Mutations in a minibinder against a DUF3828 domain-containing protein

The target was a DUF3828 domain-containing protein with the sequence: MRLVPLAASLFLALTGLANAQAYDTPQDLLEAFYEPYVSGEFYEDESPFRSAALQALYDADADSTPAGEMGALSFDPYIDGQDYELTDFVIGEPQIDGDTAIVDVDFRNFGAARHLTYDLVFEDGGWRIDDVVSTNPENQYRLSEIFAGAASIAN

The starting minibinder had the sequence: NSYMDLKNPENLKLVKEFIKKAKEKGYSLEEIKNIKKNKELKDFAKKFLKEYYEKIGSKSKFPIKEFKKGVVKVAKEIEKEQ

Nothing was measured in a laboratory: every structure was predicted, and each effect was judged by how the model scored the interface.

The first design carried the binder mutation K68Q, in helix 4, and scored above the start. The model had been unable to place the starting binder with confidence, but it now settled on a pose with Q68 resting against target F42. A neutral amide is probably easier than a charged amine to shield from water beside this ring. K68Q was carried forward.

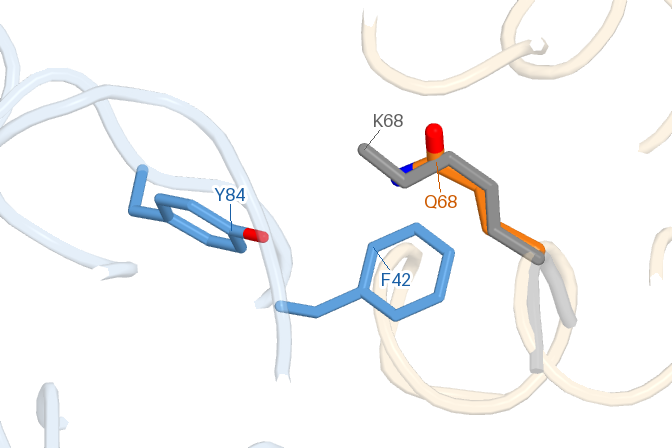
K68Q with target F42 and Y84, showing the old side chain in gray, the new one in orange and target residues in blue. The close-ups each come from a single predicted structure, whose polar contacts are dashed; some don't hold up in repeat predictions, and the text doesn't count them.

Adding the loop mutations S60P and K61P made the design more likely to bind, by the model. Previously, binder S60 had lain against target M70, while K61 only brushed the surface. The pose now shifted: P61 took over the M70 contact from binder positions 60 and 62, and P60 grazed target Q82. Proline restricts the backbone and offers a nonpolar ring suited to methionine, although neither mutation could be credited alone. Both were kept.

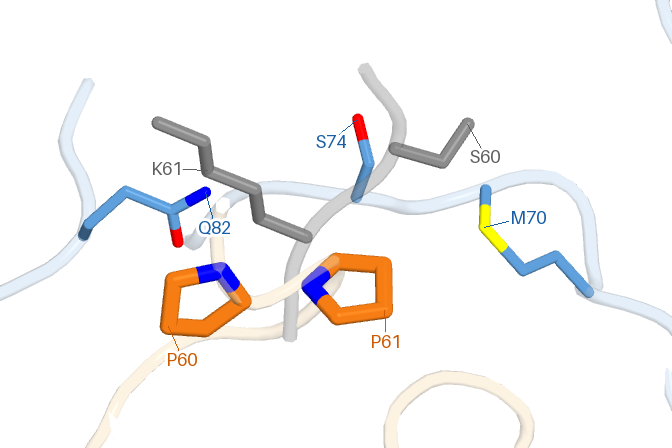
S60P and K61P with target M70, S74 and Q82.

V72R, in helix 4, scored below the best design so far. The valine had only just reached target F42 and E44, whereas the arginine packed against F42 and formed a salt bridge with E44. However, binder K76 lost its own bridge to E44, binder K36 lost a hydrogen bond to the target F42 backbone, and binder K65 stopped packing against target Y37. The larger side chain may have made its contacts at the expense of others, and V72 stayed.

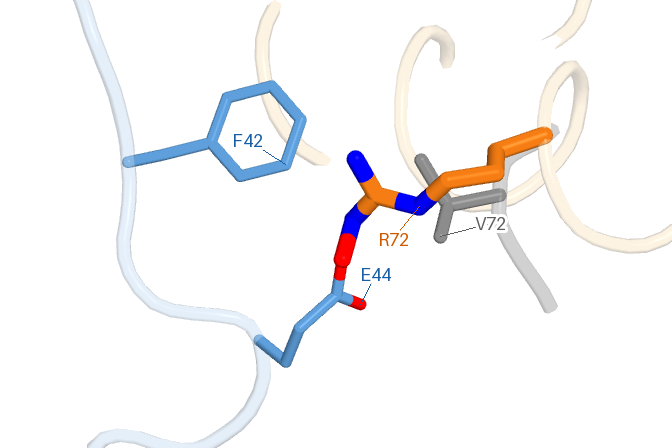
V72R with target F42 and E44.

A design combining K7W in the N-terminal loop with V72Y scored far below the best design so far. Binder K7 had made no lasting target contact and V72 only marginal ones, yet the model could no longer place the binder reliably. Together with V72R, this suggested limited room at position 72, but the tryptophan could also have been responsible. Neither was kept.

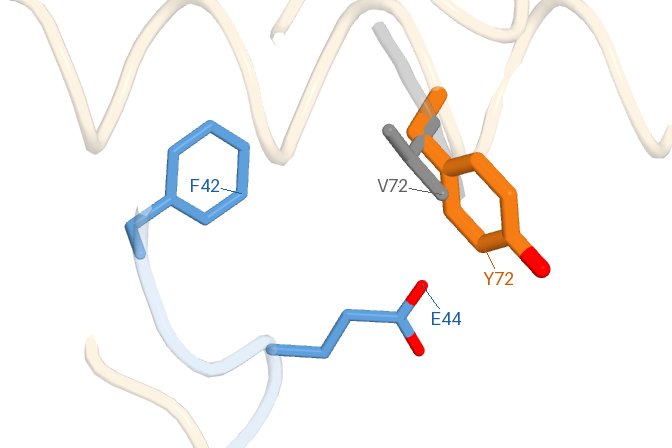
V72Y with target F42 and E44.

With K46R, in helix 3, the model rated binding as more likely. The lysine had formed a salt bridge with target D83, and the arginine preserved it while also packing against that residue. Its broad, flat guanidinium group plausibly fitted the carboxylate better. Binder D5 and P60 gained hydrogen bonds to target G68 and Q82, respectively, although binder K65 lost its packing with target Y37 and binder K76 its bridge to target E44. This became the best design so far.

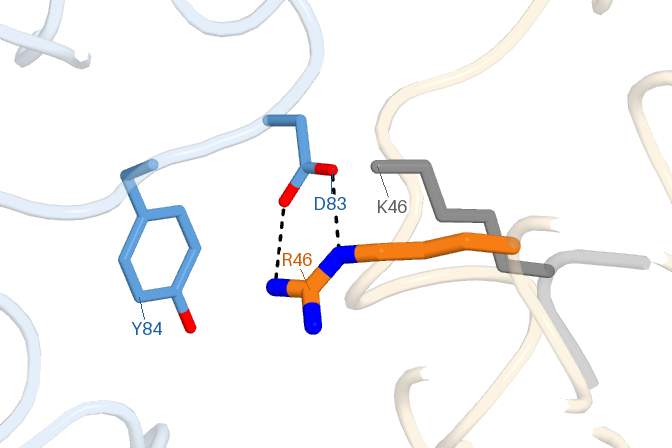
K46R with target D83 and Y84.

The loop mutations N1L and P63L together left the design far less likely to bind, by the model. Binder N1 had rested on target Y58, and P63 on target F75 and D76, but no dependable pose remained. Replacing proline may have loosened the loop leading into helix 4, though the two effects could not be separated. Both mutations were dropped.

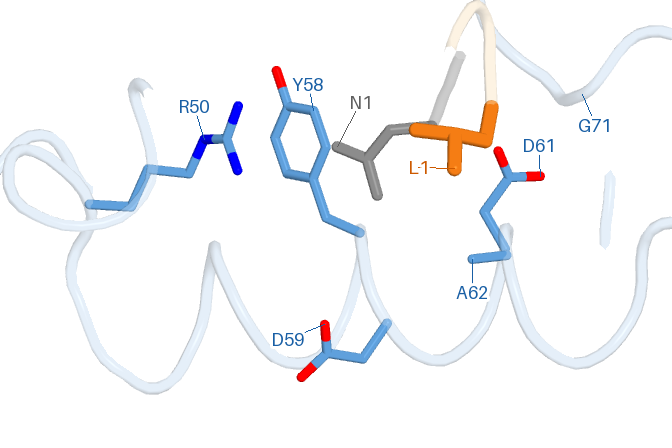
N1L with target residues including R50, Y58 and D59.

K42S, in helix 3, scored far below the best design so far. The lysine had donated a hydrogen bond to the backbone of target G40, while the serine, probably too short to reach, made no consistent contact. Binder D5 and K36 also lost their bonds to the target backbone at G68 and F42. The lysine therefore seemed to help position the binder as a whole, and it was retained.

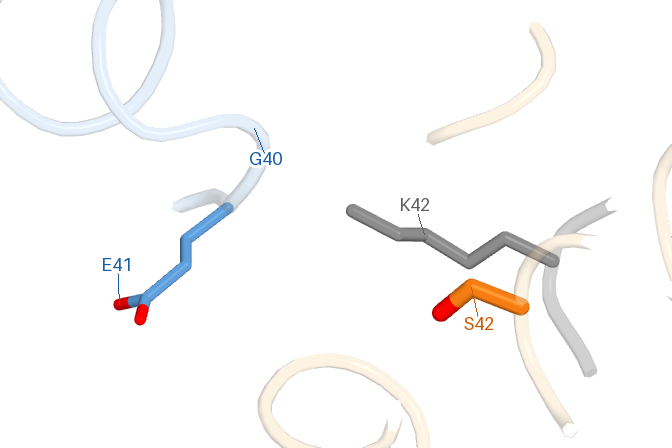
K42S with target G40 and E41.

Y3A, in the N-terminal loop, scored about level with the best design so far. The tyrosine had lain against target L73 and S74, and the alanine met target M70 instead. Either the new contact compensated or the ring had contributed little, since a large side chain at an interface need not be an important one. Y3 was kept.

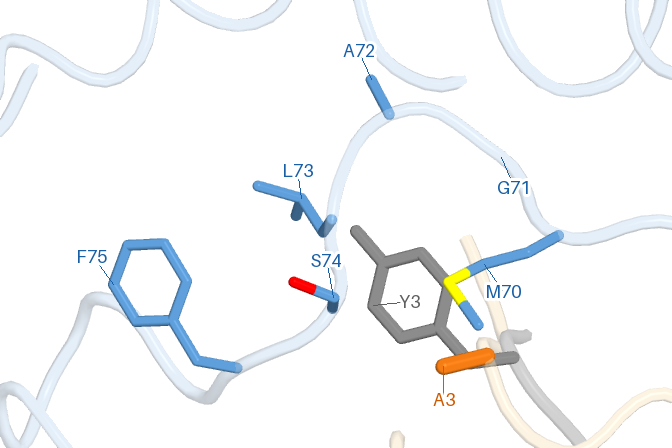
Y3A with target residues M70 through F75.

In the same loop, D5H left the predicted likelihood of binding essentially unchanged. The aspartate had packed against target G68 and bonded to its backbone, whereas the histidine lay against target A62. Binder N8 also lost its hydrogen bond to G68, but binder K7 gained one to the A62 backbone and binder K76 again paired with target E44. The loop apparently traded one set of contacts for a comparable one. The mutation was not carried forward.

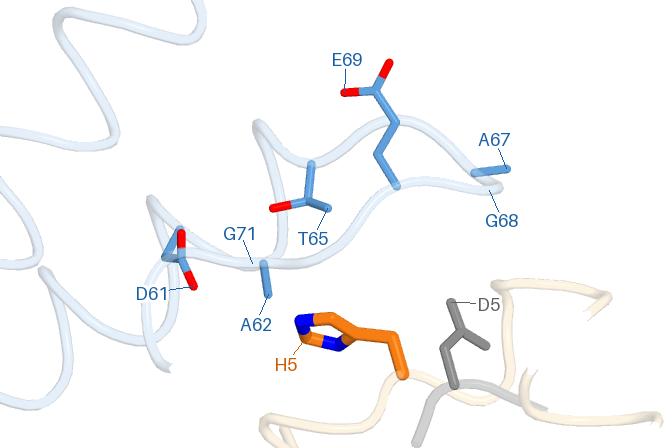
D5H with target residues including A62, T65 and G68.

When K65L and Q68M were made together in helix 4, the design scored far below the best design so far. Binder K65 had bridged target E46 and D76, hydrogen-bonded to target Y37 and packed against target F42 and Y84, while Q68 had also rested on F42. After the change, the binder's placement was uncertain. Leucine can mimic the hydrocarbon stem of lysine but not its charged tip, making K65L the likelier cause, though it was not tested alone. Both were discarded.

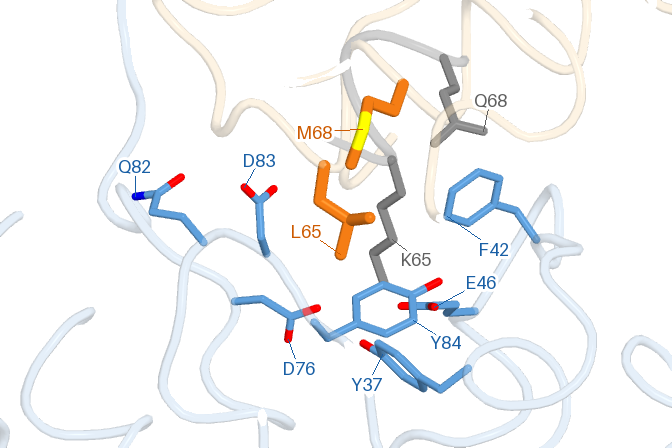
K65L and Q68M with target residues including Y37, F42, E46 and D76.

F62P, in the loop before helix 4, made binding less likely, by the model. The phenylalanine had lightly touched target S74 and Q82, and the proline grazed only Q82. Helix 4 gained contacts with target Y84, Y37 and E44, but binder P60 lost its hydrogen bond to Q82 and binder D5 came away from target G68. A fourth consecutive proline may have constrained the loop too much. F62 remained.

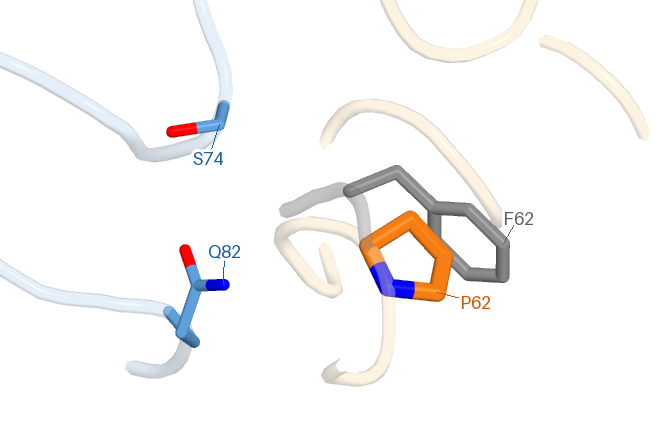
F62P with target S74 and Q82.

The N-terminal loop pair Y3S and N8A scored below the best design so far. Binder position 3 moved from target L73 and S74 to M70. Binder A8 still lay against target G68 but lacked the asparagine's hydrogen bond, and binder D5 no longer packed there. The tolerance of Y3A pointed toward N8A, yet the same hydrogen bond had disappeared harmlessly with D5H, so the contacts did not fully explain the drop. Neither mutation was kept.

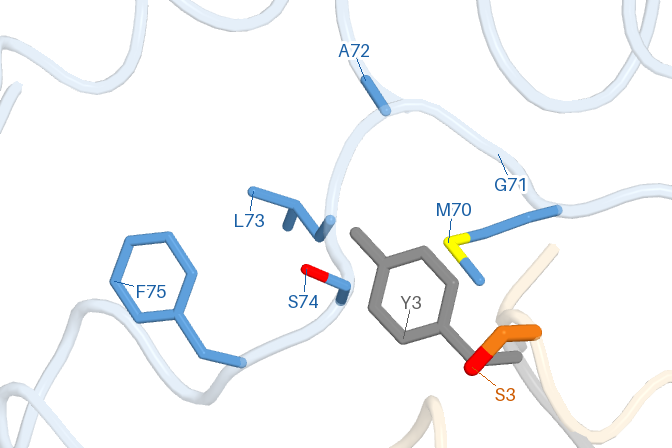
Y3S with target residues including M70, L73 and S74.

By the model, R46V in helix 3 was far less likely to bind. The short, uncharged valine scarcely reached target D83, giving up the arginine's salt bridge and packing. Binder K42 paired with D83 instead and lost its bond to the target G40 backbone. This suggested that the two sites each needed their own long, basic side chain. R46 was retained.

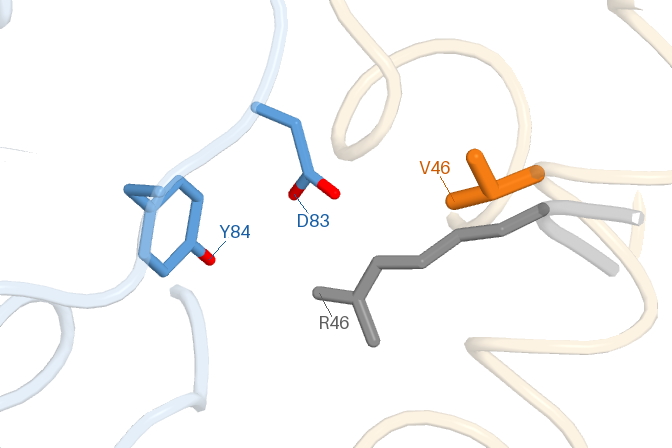
R46V with target D83 and Y84.

N1D, at the binder's N terminus, scored on a par with the best design so far. The asparagine's packing against target Y58 gave way to glancing contacts with target R50 and Y58. That packing thus seemed dispensable, which cast more suspicion on P63L in the earlier pairing with N1L. N1 stayed.

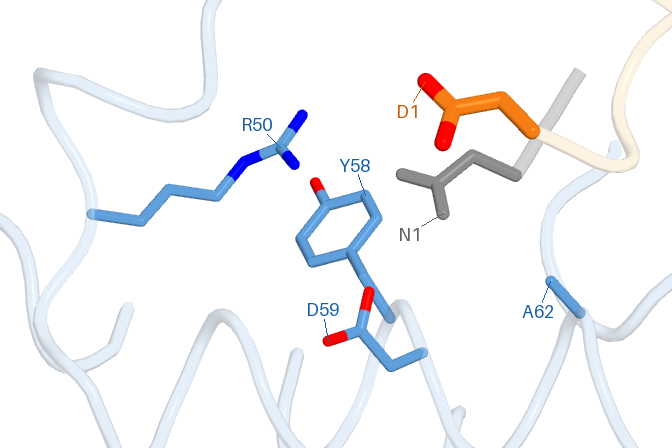
N1D with target R50, Y58, D59 and A62.

A design with D5N in the N-terminal loop and Q68F in helix 4 scored above the best design so far. Binder N5 gave up the aspartate's contacts with target G68 and only skimmed target T65, and binder N8 lost its hydrogen bond to G68. Binder F68, like the glutamine, lay against target F42, but now offered an aromatic ring. Binder I35 joined it there, binder I64 packed against target Y84, and binder K65 shifted its packing from F42 to target Y37. Better nonpolar cover for F42 was a plausible explanation, although neither mutation was tested alone. Both were carried forward.

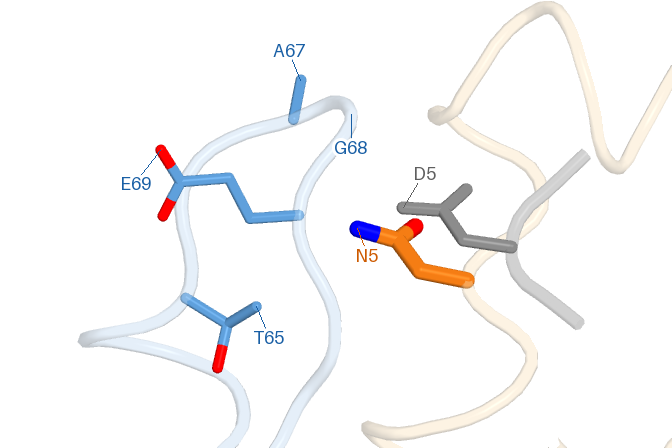
D5N with target T65, A67, G68 and E69.

P63T, just before helix 4, scored below this new best design. The threonine kept the proline's contacts with target F75 and D76 and added target Q82. However, binder P60 lost its hydrogen bond to Q82, binder K69 lost a salt bridge with target E46, and binder K65 moved its packing from target Y37 back to F42. Proline's value here probably lay in holding the backbone in shape, and P63 was retained.

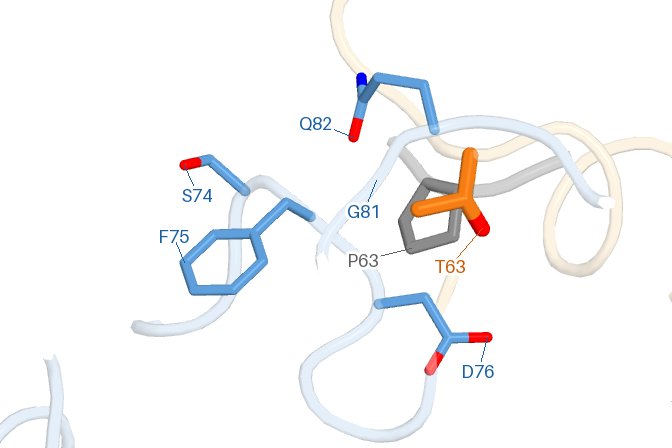
P63T with target residues including F75, D76 and Q82.

The best design overall carried D5N, K46R, S60P, K61P and K68F relative to the start. It scored far above the start, had a confidently predicted interface, and had the sequence: NSYMNLKNPENLKLVKEFIKKAKEKGYSLEEIKNIKKNKELKDFARKFLKEYYEKIGSKPPFPIKEFFKGVVKVAKEIEKEQ

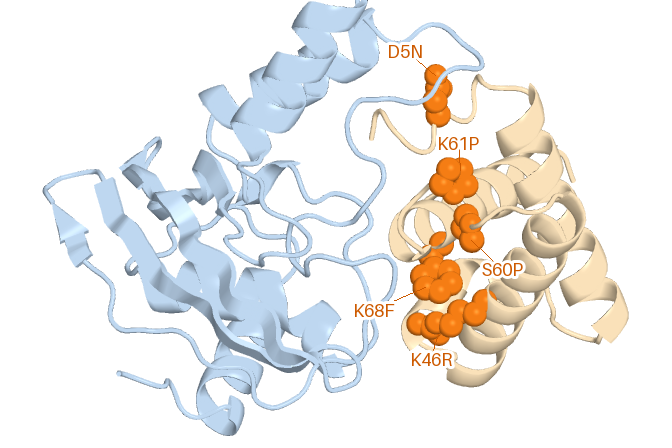
The whole final complex, with the target in pale blue, the binder in pale orange and side chains that differ from the start as orange spheres.

Against this target, the predictions favored nonpolar packing around target F42, flanked by basic side chains facing the target's acids. At binder position 68, glutamine was preferred to lysine, and the best design had phenylalanine, with binder I35 and V72 also covering F42. Arginine at binder position 46 suited target D83, lysine at 42 reached the target G40 backbone, and lysine at 65 linked target Y37, E46 and D76. Binder K37, K69 and K76 added bridges to target E41, E46 and E44. The favored loop had prolines at 60, 61 and 63, lying along target Q82, M70, F75 and D76, followed by I64, which bonded backbone to backbone with Q82.

The binder's N-terminal loop tolerated single mutations at positions 1, 3 and 5. The predictions disfavored short, neutral side chains at binder positions 42 and 46, arginine at 72, proline at 62 and replacement of P63. On the weaker evidence of paired mutations, they also argued against tyrosine at 72 and against removing the charge at 65.